The target is a bacterial CheW-like domain-containing protein.

Target sequence: MNNDTVGRTPRRWLEPSTALNRFKPPPGIAGGLVATENRRARYGFRIGGIGLLIDQKTTSEVLERWVVYPLPNVPPWFPGLINLRGNLAPVFDMKQFLQLEEGSREKRWLLVLDQDEGAVGLFIDGLPRPAITRQTLSRLPPLAAALRPHIAGGYVQDEHVWLEFDHRSFFRTLGGQVAEMP

Starting minibinder sequence: MSEEELEEIEKLVRKVKLLAQMLGQRISEEVGERYIREAERIDEEKEELGGKKSIELLKELQQKALREIFGRR

The structures here are computed, so every effect on binding is a prediction rather than a measurement.

What happens when the starting design, the current lead, takes Q21I and F70Y?

Result: The predicted effect is strongly negative, and the variant cannot be placed reliably on the target. In the lead, binder Gln21 in helix 1 rests on target Leu88, while Phe70 in helix 3 sits among target Phe78, Pro90, Phe92, Gly175 and Val178. Either edit could be responsible.

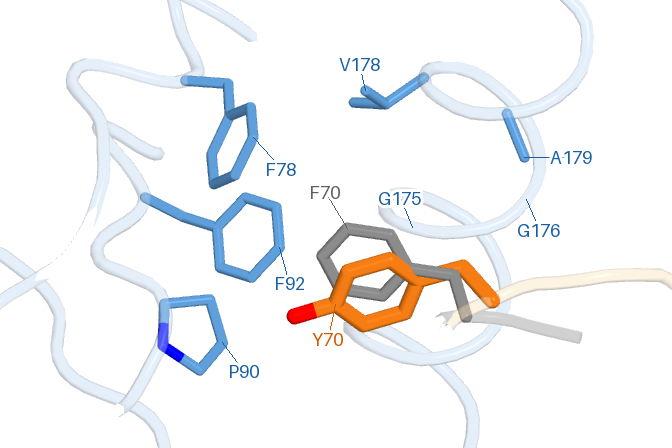
F70Y near target Phe78, Pro90 and Phe92, with the old side chain gray, the new one orange and target residues blue. Only one of the repeated predictions is pictured each time, with dashes for its possible hydrogen bonds; some don't hold up in repeat predictions, and the text doesn't count them.

How do K15L and R67L fare together?

Result: Their predicted effect is strongly negative, with no dependable binding position. Binder Lys15 in helix 1 normally hydrogen-bonds to target Pro70's backbone, which a leucine side chain cannot do. Arg67 in helix 3 also touches target Ala179, so the cause remains uncertain.

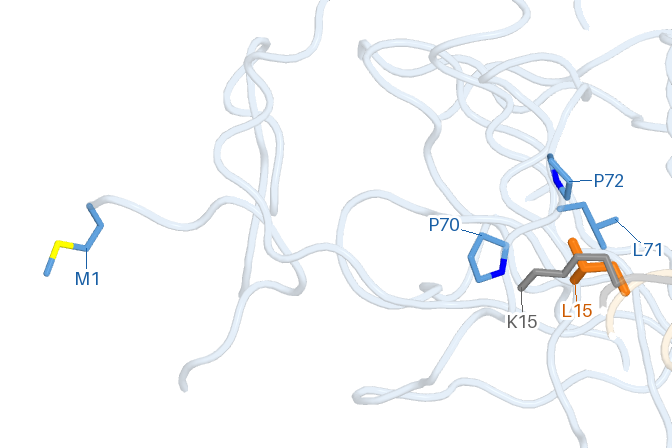
K15L beside target Pro70, Leu71 and Pro72.

What about L66I with R73E?

Result: The predicted effect is sharply negative, and the complex is uncertain. Binder Leu66 in helix 3 packs against target Val178, and the terminal Arg73 lies near the like-charged target Arg172. Glutamate could relieve that repulsion, but isoleucine's branch near the backbone may fit poorly. The edits cannot be judged separately.

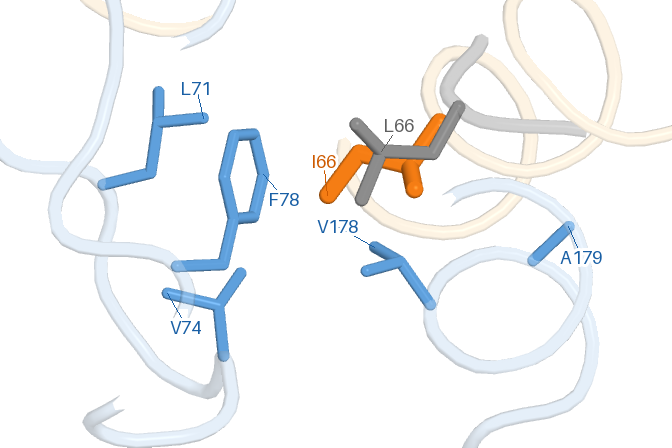
L66I near target Leu71, Phe78 and Val178.

How does the lead respond to L19F and R67Q?

Result: A large negative effect is predicted, without a trustworthy binding arrangement. Binder Leu19 in helix 1 meets target Leu71, where a ring may be too bulky, though shortening Arg67 beside target Ala179 could also matter.

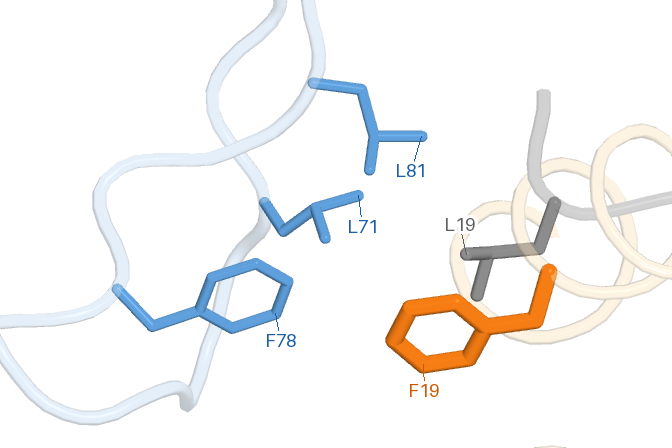
L19F near target Leu71, Phe78 and Leu81.

What does L18M do alone?

Result: Its predicted effect is strongly negative. Binder Leu18 in helix 1 lies against target Tyr69, and methionine keeps that contact while also reaching target Leu81. The contacts do not explain the decline.

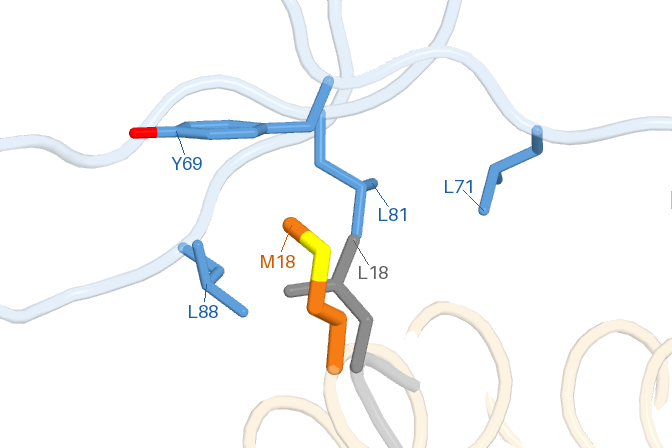
L18M among target Tyr69, Leu81 and Leu88.

And F70Y by itself?

Result: Here too the predicted effect is strongly negative, with no reliable placement. Tyrosine adds only a hydroxyl, which is probably costly to bury in the nonpolar pocket around target Phe78 and Phe92. This edit could account for the first variant's outcome, leaving Q21I unresolved.

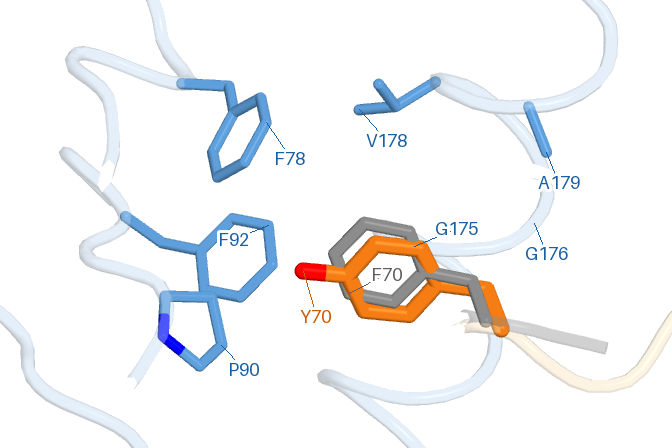
F70Y facing target Phe78, Phe92 and Val178.

What follows from R73L?

Result: The predicted effect is negative. Leucine removes the binder's like charge near target Arg172, packs against target Val120 and Phe171, and makes a backbone hydrogen bond to Arg172. These apparent gains leave the outcome unexplained.

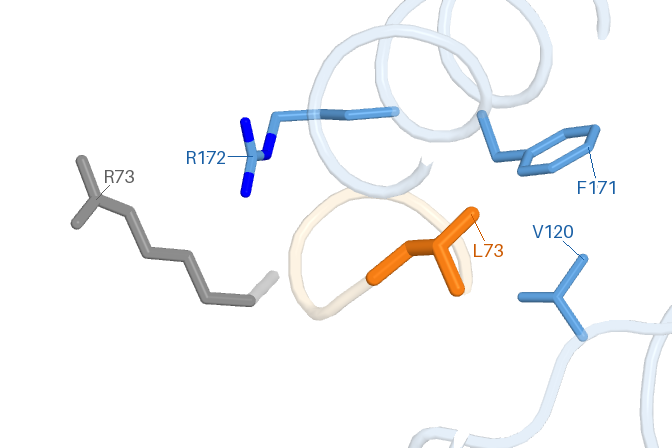
R73L near target Val120, Phe171 and Arg172, with the old binder overlaid on the new pose.

Where do K11E and L23A take the design?

Result: The predicted effect is positive, and this variant becomes the current lead. Both edits are in helix 1. Binder Lys11 touches target Pro72, whereas glutamate has no lasting target contact, nor does position 23 before or after. Any benefit may be indirect, through charge or helix packing, and belongs to the pair.

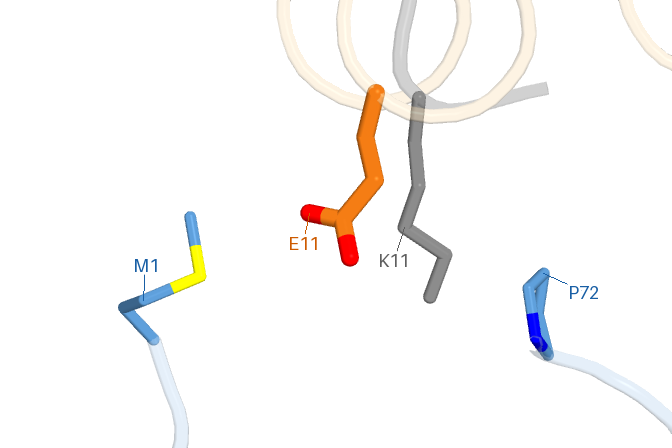
K11E near target Met1 and Pro72.

What if this lead takes Q63K and F70A?

Result: The variant has no credible bound position, and the predicted effect is strongly negative. Binder Gln63 in helix 3 hydrogen-bonds to the backbone of target Val178 and Met181. Lysine may disrupt those bonds, while alanine would leave Phe70's pocket largely empty.

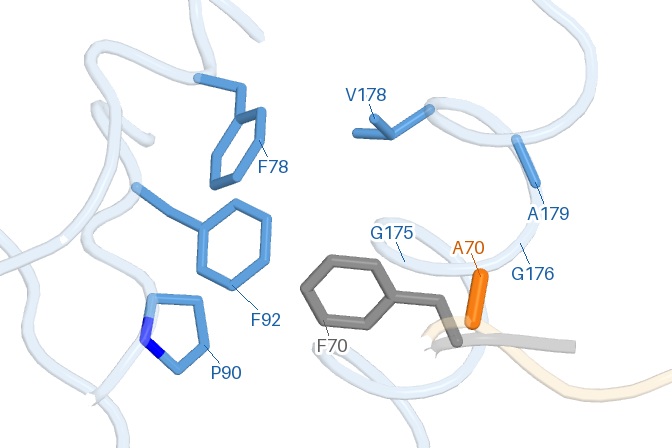
F70A among target Phe78, Pro90 and Val178.

How about L12F and R26F, both in helix 1?

Result: The predicted effect is heavily negative. Binder Leu12 only grazes target Pro72, and phenylalanine packs against it. At position 26, however, phenylalanine still touches target Glu117 but loses arginine's hydrogen bonds to the backbone of target Leu88, Glu117 and Ala119, the likelier cost.

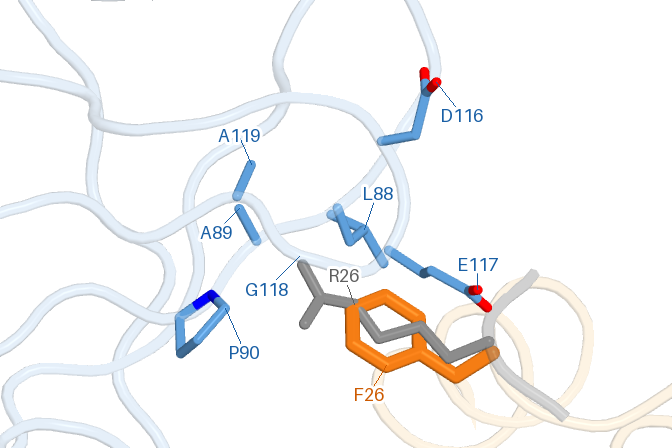
R26F beside target Leu88, Glu117 and Ala119.

What comes of K59L with F70L?

Result: A positive predicted effect makes this variant the current lead. Binder Lys59 in helix 3 just brushes target Asn73, whereas leucine settles against target Pro72, a natural nonpolar partner. Leu70 keeps the ring's contacts with target Phe78, Pro90, Gly175 and Val178. Binder Leu19 also gains target Leu81, while Leu66 loses Val178.

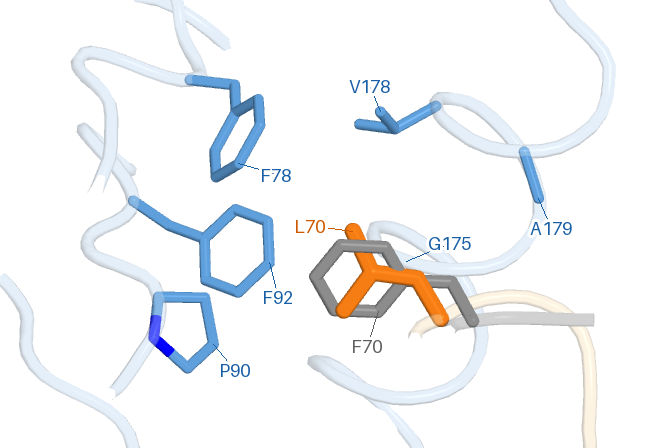
F70L among target Phe78, Pro90, Gly175 and Val178.

What happens with R26F and L70F on this lead?

Result: The predicted effect is strongly negative. Binder position 70 touches the same target residues as before, but Phe26 again lacks arginine's backbone hydrogen bonds, which makes it the main suspect.

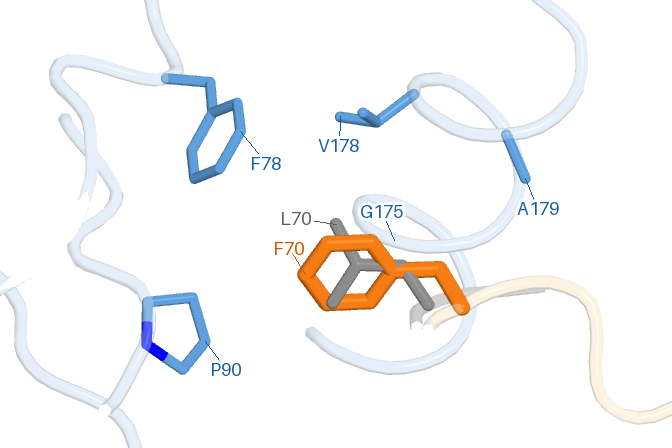
L70F near target Phe78, Pro90 and Val178.

And L70F alone?

Result: The predicted effect is positive, giving a new current lead. The ring adds target Phe92 to leucine's contacts, probably filling the pocket better, and binder Leu66 regains target Val178. The comparison pins the previous variant's decline on R26F. It also credits K59L, now the only difference from the lead that K11E and L23A produced.

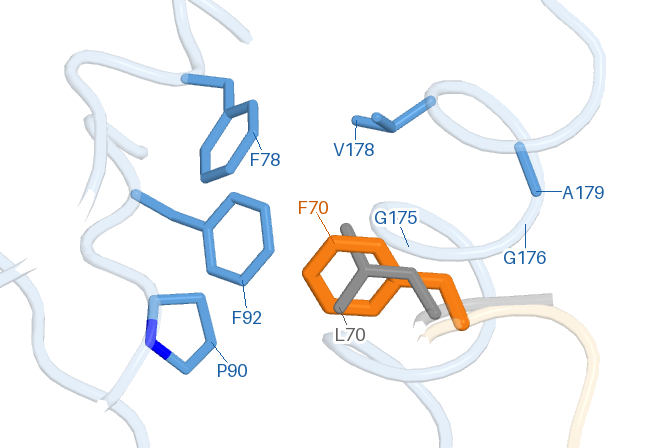
L70F among target Phe78, Pro90, Phe92 and Val178.

How do L19F and F70M perform?

Result: The predicted effect is strongly negative, and the binder's placement is unreliable. In the lead, Leu19 fits against target Leu71 and Leu81. A ring may crowd that spot, and flexible methionine may fill Phe70's pocket less well, but neither edit is tested alone.

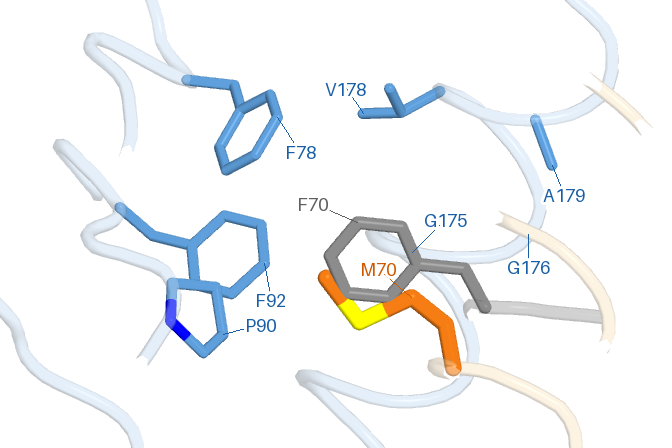
F70M facing target Phe78, Pro90 and Phe92.

What does R73W change?

Result: The predicted effect is about neutral, so the lead stays. Binder Arg73 now rests on target Arg172. Tryptophan keeps that contact, adds a backbone hydrogen bond there, and spreads over target Pro90, Phe92, Val120, Phe171 and Gly175. As with leucine, extra contact at this terminus brings no predicted gain.

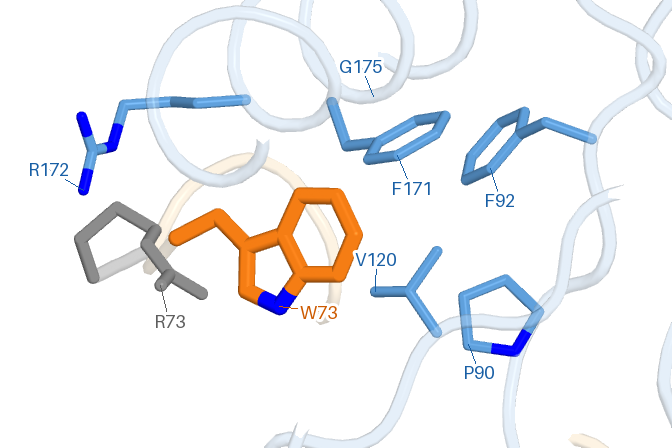
R73W near target Phe92, Val120, Phe171 and Arg172.

What about Q63M with R73D?

Result: Together they have a negative predicted effect. Binder Met63 still touches target Met181 but gives up glutamine's hydrogen bonds to the backbone of target Val178, Ala179 and Met181. Asp73 makes no lasting contact despite its charge being opposite to target Arg172's. Either loss could contribute.

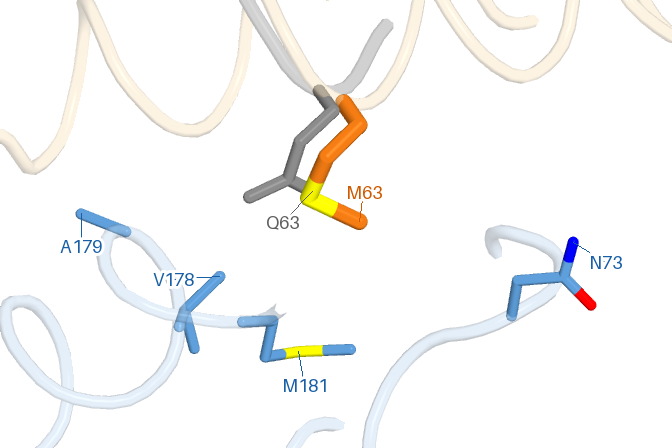
Q63M beside target Val178, Ala179 and Met181.

The best design overall carries K11E, L23A and K59L, with Phe70 restored. Its modeled interface is confident, and it is predicted to be far better than the start.

Final sequence: MSEEELEEIEELVRKVKLLAQMAGQRISEEVGERYIREAERIDEEKEELGGKKSIELLLELQQKALREIFGRR

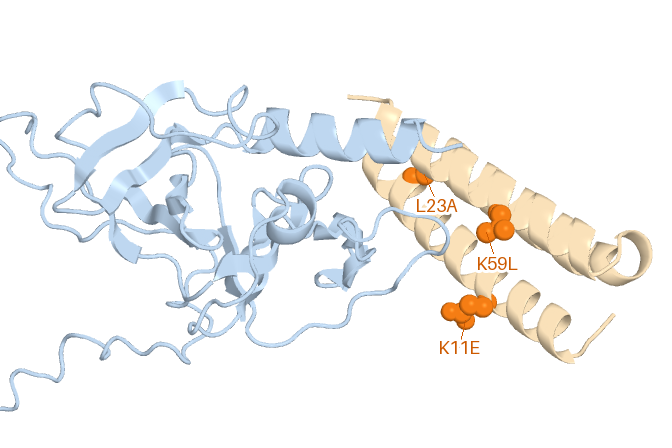
The final complex, with the target pale blue, the binder pale orange and side chains differing from the start as orange spheres.

The predictions favor nonpolar side chains of the right shape. On the binder, that means phenylalanine at 70 for the target's Phe78, Pro90 and Phe92 pocket, with leucine tolerated, and leucine at 59 against target Pro72. Binder Leu18, Leu19 and Met22 cover the target patch of Tyr69, Leu71, Leu81 and Leu88, and Leu66 meets target Val178.

They also favor polar side chains that hydrogen-bond to the target's backbone, most clearly binder Arg26 at target Leu88, Glu117 and Ala119. Binder Lys15, Gln21, Gln25, Gln62, Gln63 and Arg67 make similar bonds, though none is tested alone. Glu11 and Ala23 are favored as a pair.

The modeled outcomes argue against tyrosine at binder position 70, methionine at 18, phenylalanine at 26 and, less certainly, phenylalanine at 19. They give no reason to replace Arg73, where added contacts bring no predicted improvement.